# Side-chain requirements of a nanobody against a viral phosphatase domain

A protein surface made of helices and loops poses a mixed chemical problem: a binder must shield nonpolar side chains from water while finding partners for any polar groups it covers. Here the surface belongs to a tyrosine-specific protein phosphatase domain-containing protein from a viral metagenome, and the binder is a 125-residue nanobody.

Target sequence: MSEAAYHEIVEYLYVGSARALESSDTFSMIVNCTPDIPFPKNCANCIRIPVHDDPAECAKLISLVDSTQVLAKMCESILEKKPVLVHCFAGQQRSCAIVALYLIVYHHMIPDQAIAHIKRKRRIAFFGHVNFAAAIVYFYARTGGKIL

Starting nanobody: DVQLVESGGGLVNPGGSLRLSCAASGRSIGNDAVGWFRQAPGKEREFVVAILFDATLKDAVSLEGRFTISRDNAKNTVYLQINSLRPEDTAVYYCASLKGLQSLRLNYVEAYNYWGQGTLVTVSS

The predicted pose of the binder on its target:
Amino acid sequence: MSEAAYHEIVEYLYVGSARALESSDTFSMIVNCTPDIPFPKNCANCIRIPVHDDPAECAKLISLVDSTQVLAKMCESILEKKPVLVHCFAGQQRSCAIVALYLIVYHHMIPDQAIAHIKRKRRIAFFGHVNFAAAIVYFYARTGGKIL
Amino acid sequence: DVQLVESGGGLVNPGGSLRLSCAASGRSIGNDAVGWFRQAPGKEREFVVAILFDATLKDAVSLEGRFTISRDNAKNTVYLQINSLRPEDTAVYYCASLKGLQSLRLNYVEAYNYWGQGTLVTVSS
């Protein structure tokens, strides 16, 4: 299945695969959700969230999001109208999970709404299962949200 | 892979309190979602509350604050504190755990892989 390297999810926020790094000059901030894919040369604003695409790493993902403050940094860049790329290898699970957390925290979406919105913009997002569903539900619960 | 055993049920007066325990063996449940469900005679099993890591997960339907879930990972045990007990709280209370962390619907019975045998709570009328 051929898919574009990245898609805009909300204004100034993009999700993509590692191929999106071929266009790295178009982004002011890059969030790399892999342990092994290199940052682009001369990236002034790159953040690594080093997780494998494995549901067992939900706790690690949560810890890294908190310790890096990545969602707040994404929000700062977006409010300054500076494009943000969030990527992993395939742009299906890890990067989409981070973008879902952003939509929950800053766009006040519920988990189903965030996931559906991302899937409408990038149809391969969350293909099959939502591998990081526990992290998504956890962040929603922290906002005071209730399971529907 | 995991065995869950509920305890702490019994007969209580209206307005009283109970603390139910769900002790796990076979492996740690600290990274599981753990839910409490209850089933009154003649009714379907219904969601009470769940815990995921250190976050409480609530259904939109019941928010009176009478049910508090907590977790003690050192004892591999999850607790349900029930306060201000009412006759309609009479039910068998079940704990359940989900090892696979891919479900968004943690208030659904179908989300849980492992179940205890239940503990009966009776509130006198």

All structures and binding effects are computed, not measured. Numbering is sequential along each chain and follows no antibody scheme. A script chooses the mutations, all in the nanobody, and each mutant is compared with the template, the best design up to that point. Target residues are labelled as such; all others are the binder's.

Initially, the CDR2 loop meets target Ala59, Ile62, Ala134, Val137, Tyr138 and Ile147. CDR3 reaches target Pro55, Asp112, Ile115, Ile147 and the stretch from His129 to Ala134.

## The helical face and adjoining loops

The L52F/A55Y/L101K/L104A mutant gives a large predicted affinity loss. It cannot be placed reliably, so its contacts are unknown. Larger rings beside target Tyr138, a charge beside target Ala134 or a shortened side chain at target Ile115 could each disturb the nonpolar fit.

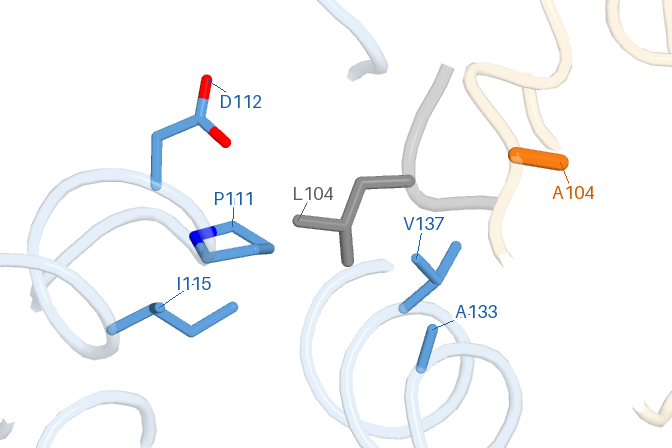
L104A overlaid on the template's pose near target Ile115 and Ala133, with the old side chain gray, the new one orange and target residues blue. Throughout, dashed lines are the polar contacts of just the one model drawn; the description keeps to bonds found in a majority of the models.

Under Q102T, interaction with the target is predicted to be strongly disfavoured. Gln102 rests against target Pro55 and His129 and hydrogen-bonds to target Asn131, whereas the shorter threonine finds no lasting partner. The backbone bond from Leu101 to target Ala134 also disappears, suggesting that the surrounding loop loosens.

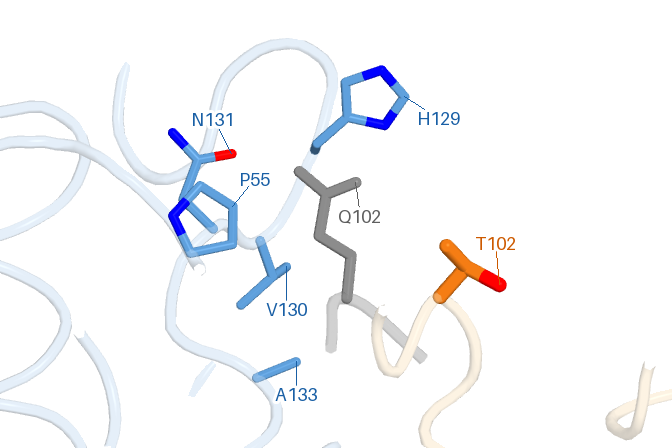
Q102T beside target Pro55, His129 and Asn131.

Mutant L52I is classified as affinity-neutral in the prediction. Both isomers cover target Ala134, Val137 and Tyr138, so the shifted branch appears tolerable. Among other rearrangements, Gln102 loses its bond to target Asn131. The starting design remains the template.

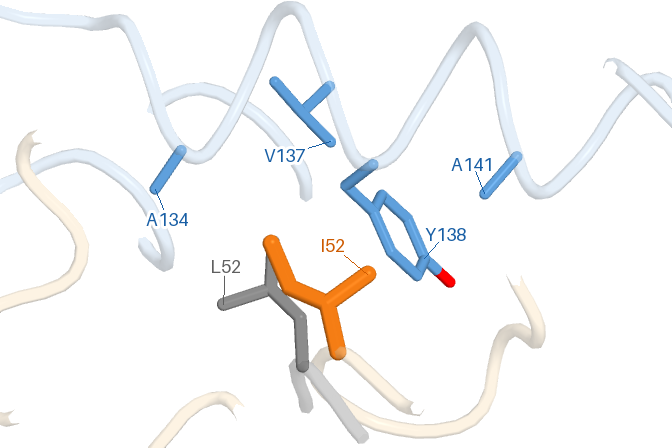
L52I beside target Ala134, Val137 and Tyr138.

G100N gives a predicted affinity gain. Glycine offers no persistent contact, while Asn100 lies against target Pro55, and Gln102 acquires a backbone hydrogen bond with target Val130. Leu101 loses its bond to target Ala134, and Arg105 its salt bridge to target Asp112. Replacing flexible glycine may settle CDR3 into a better-fitting shape. This mutant becomes the template.

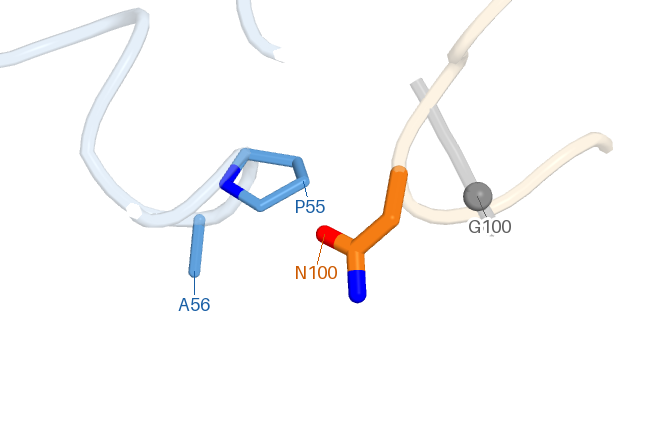
G100N beside target Pro55 and Ala56.

Under Q102T on this new template, binding is expected to be essentially unaffected. Threonine gives up the bond to target Asn131 but retains target Pro55, His129 and the backbone bond with target Val130, and Arg105 regains its salt bridge. Asn100 apparently makes the long glutamine side chain dispensable. The template is unchanged.

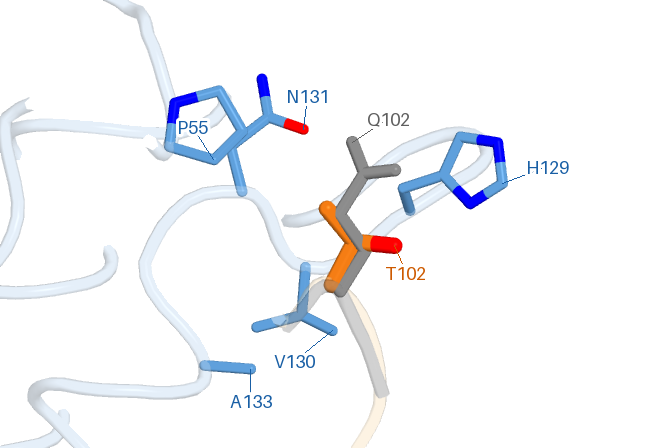
Q102T near target His129, Val130 and Asn131.

## The target's C-terminal segment and the CDR3 contacts

Mutant F53Y/L57V/K58D/L104V is predicted to be strongly affinity-reducing. Tyr53 keeps target Tyr138 but loses target Ala59, Ile62 and Ala134, perhaps because a hydroxyl suits that nonpolar patch poorly. Val57 no longer reaches target Val137, Asp58 lacks the backbone bonds to target Ile147 and Leu148, and Val104 exchanges target Asp112 and Ile115 for Val137. No single mutation can be blamed.

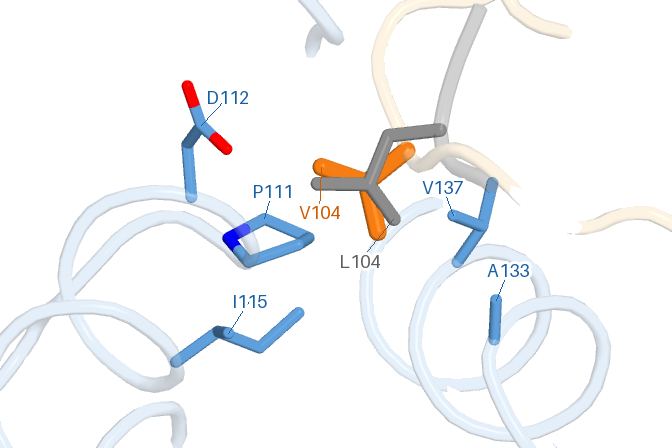
L104V among target Pro111, Asp112, Ile115 and Val137.

A55V/L57F/N100D/N107S yields a predicted loss of affinity. The larger Val55 and Phe57 both add target Ala141, and Asp100 stays on target Pro55. However, Ser107 only grazes target Leu148, and the backbone bond from Lys58 to target Ile147 is lost. The added nonpolar contact seems insufficient to offset these changes.

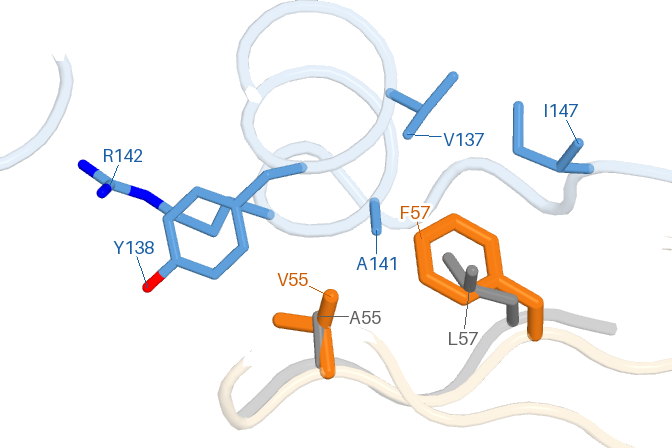
L57F and A55V near target Val137, Tyr138, Ala141 and Ile147.

With L57H, the modelled interaction is strongly disfavoured. Leucine spans target Val137 and Ile147; histidine retains only the latter, adding a hydrogen bond to its backbone while Lys58 loses its own. A polar ring is probably a poor substitute between two aliphatic side chains, even when it finds a bonding partner.

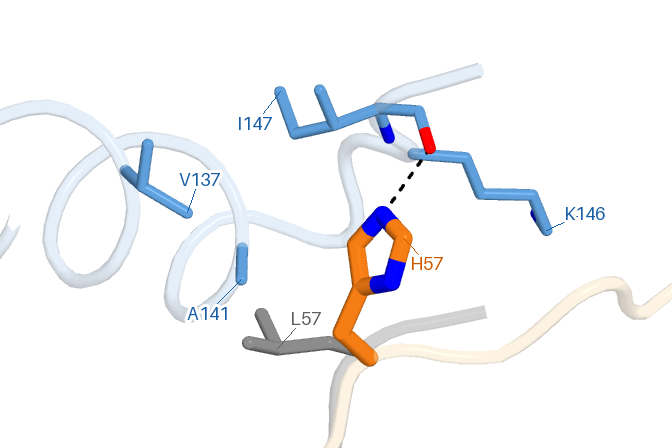
L57H near target Val137, Lys146 and Ile147.

Mutant S28T/K99E/N100Y/Y108S is computed to be strongly affinity-reducing. Positions 28, 99 and 108 do not consistently touch the target before or after, and Tyr100 still meets target Pro55. Gln102 loses its backbone bond with target Val130, and Leu104 leaves target Asp112. An altered CDR3 shape is plausible, but the mutated residues' own contacts do not explain the result.

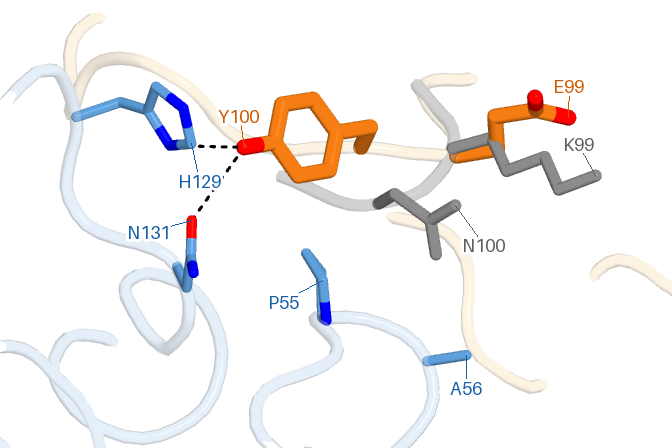
N100Y and K99E with target Pro55, Ala56, His129 and Asn131.

## The nonpolar centre and its periphery

L52F/L57E/L104V/N107T produces a large predicted affinity loss. No dependable binding geometry emerges. In the template, all three leucines touch nonpolar target side chains and Asn107 meets target Leu148. A carboxylate between target Val137 and Ile147 would be costly to strip of water, although that is only one possible cause.

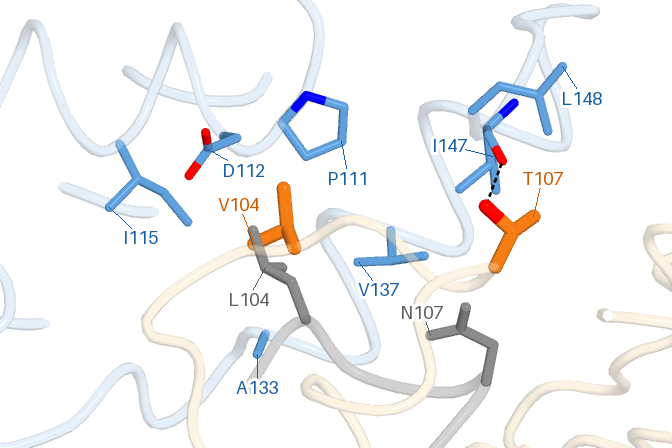
L104V and N107T with target Pro111, Ile115, Ile147 and Leu148.

Under A33P, predicted binding is essentially unaffected. Neither alanine nor proline at this CDR1 position engages the target, and the contacts elsewhere persist. The more constrained backbone seems tolerated, but the mutation is not carried forward.

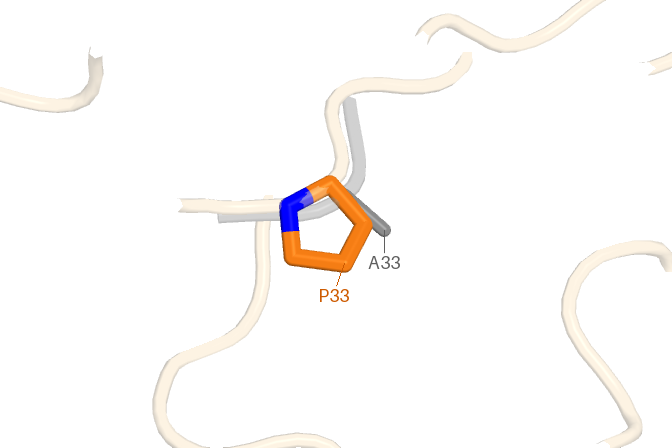
A33P, with no target residue near enough to be drawn.

Mutant L101I/Q102I/L104H/N107I is classed as strongly affinity-reducing in the prediction. His104 hydrogen-bonds to target Asp112 but leaves target Pro111. Ile101 loses target Ala133, Ile102 keeps only target His129, and Ile107 shifts from target Leu148 to Ile147. Phe53 also withdraws from target Ala59 and Ile62, suggesting a disturbance across both loops that the new bond cannot repay.

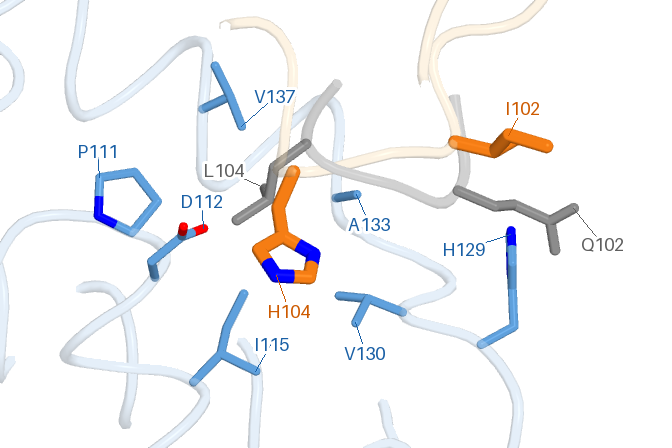
L104H and Q102I with target Asp112, Ile115, His129 and Val130.

A55V/T56I/Q102N/A111G gives approximate parity in predicted affinity. Asn102 lacks glutamine's hydrogen bonds and merely brushes the target loop, while positions 56 and 111 remain peripheral. Gains elsewhere may compensate: Val55 adds target Ala141 and Arg142, Leu101 recovers its backbone bond to target Ala134, and Arg105 again pairs with target Asp112. The G100N template is retained.

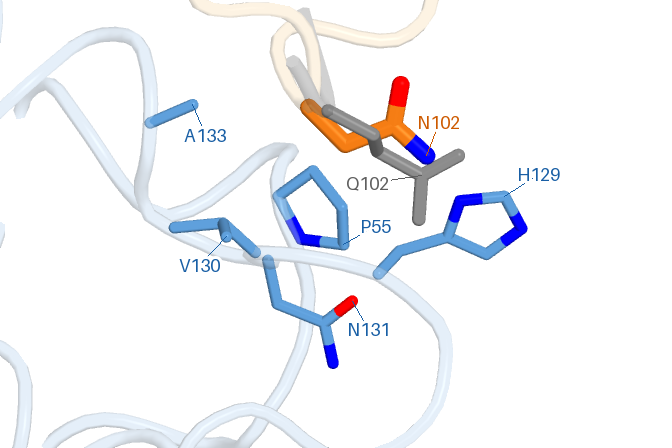
Q102N near target His129, Val130, Asn131 and Ala133.

With L52T/A55V/N100Q/Q102P, interaction is expected to be strongly disfavoured. The modelled complex is too uncertain to assign contacts. Threonine offers target Ala134 and Val137 less nonpolar surface than Leu52, and proline restricts the backbone where Gln102 bonds with target Val130; either might contribute.

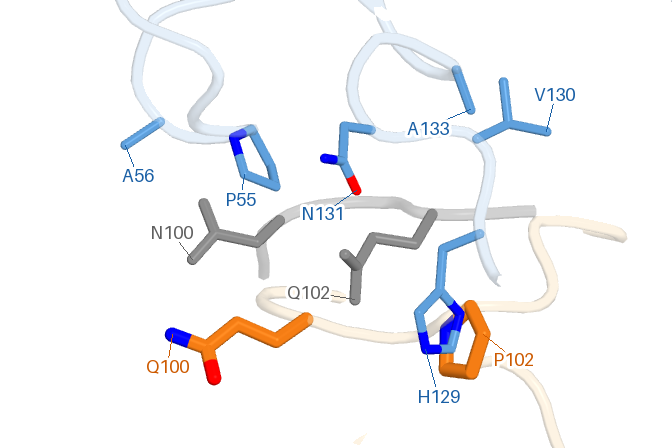
Q102P and N100Q overlaid on the template's pose near target Pro55, His129 and Val130.

Mutant L52E/F53L/L57Y/D59N is predicted to be sharply affinity-reducing. It too lacks a trustworthy placement. Judging from the template, it brings a charge to target Ala134 and Val137, removes the ring beside target Ile62, and alters the residues facing target Ile147 and Leu148. These possible costs cannot be separated.

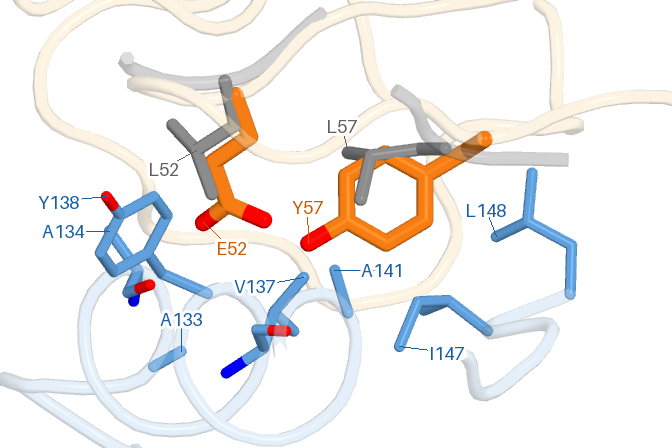
L57Y and L52E overlaid on the template's pose near target Ala134, Val137 and Ile147.

L52I/Q102T/R105Y/A111T brings a predicted gain in affinity. Arg105 has no stable partner in the template, whereas Tyr105 both lies against target Asp112 and hydrogen-bonds to it. Ile52 adds target Tyr138, Thr102 preserves the backbone bond with target Val130, and Thr111 stays outside the interface. Ala60 gains a backbone bond to target Ile147, while Ala55 and Leu57 reach target Ala141, the leucine leaving target Val137. L52I and Q102T have each appeared neutral, the latter only with Asn100, so Tyr105 is a plausible but unisolated contributor. All four mutations enter the template.

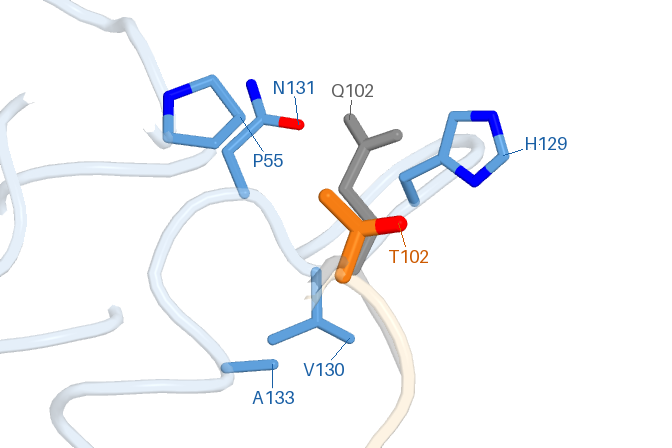
Q102T with target Pro55, His129 and Val130.

Under I52L/L57M/L104I/L106V, the computed interaction is strongly disfavoured. No reliable complex is available to explain why such conservative changes fare so poorly. Leucine at 52 is tolerated in earlier templates, and Leu106 only skims target Val137. Suspicion therefore falls on replacing Leu57 and Leu104, whose extensive contacts may depend on shape as well as hydrophobicity.

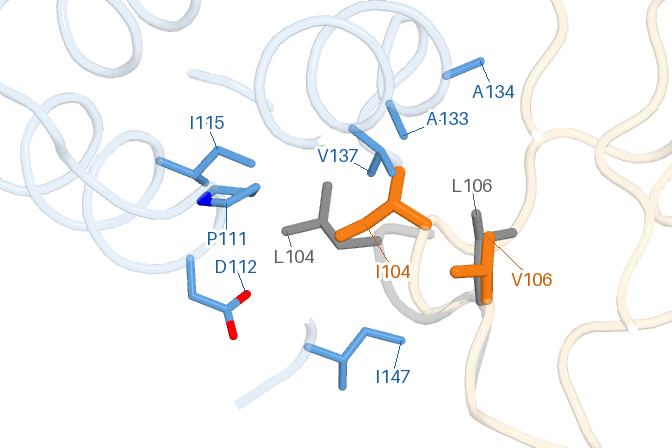
L104I and L106V overlaid on the template's pose near target Pro111, Ile115 and Val137.

## The complete interface

The best design carries L52I, G100N, Q102T, R105Y and A111T. It is predicted to bind far better than the starting nanobody, and its interface is modelled with confidence.

Final nanobody: DVQLVESGGGLVNPGGSLRLSCAASGRSIGNDAVGWFRQAPGKEREFVVAIIFDATLKDAVSLEGRFTISRDNAKNTVYLQINSLRPEDTAVYYCASLKNLTSLYLNYVETYNYWGQGTLVTVSS

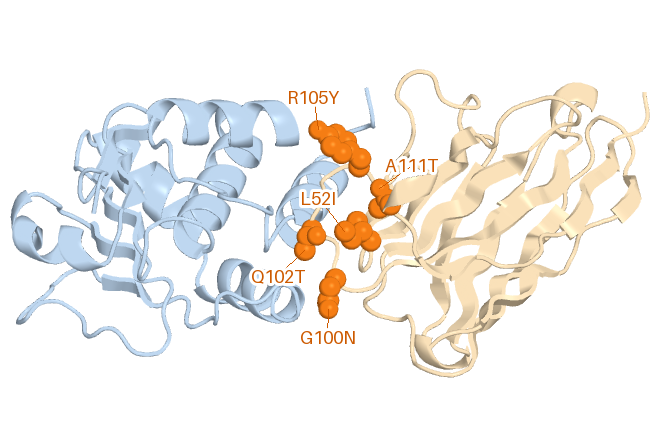
The final complex, with the target pale blue, the binder pale orange and side chains that differ from the start as orange spheres.

The predictions favour a closely fitted nonpolar centre. It comprises leucine or isoleucine at 52 against target Ala134 and Val137, Phe53 against target Ala59, Ile62 and Tyr138, Leu57 beside target Ile147, Leu101 over target Ala133 and Ala134, and Leu104 at target Pro111 and Ile115. Every mutant replacing Leu57 or Leu104 fares worse, although only L57H is tested alone.

Around this centre, they favour Asn100 at target Pro55 and backbone hydrogen bonds with target Val130 and Ile147. Position 102 accepts glutamine or, once Asn100 is present, a shorter polar residue. Tyrosine at 105 appears to suit target Asp112, with support only from a combined mutant.

The predictions argue against a polar ring at 57 and against threonine at 102 while position 100 is glycine. More tentatively, they disfavour aromatic or polar residues at 52, replacement of Phe53, charges within the nonpolar centre, and new side-chain contacts that come at the expense of backbone pairing with the target's C-terminal segment.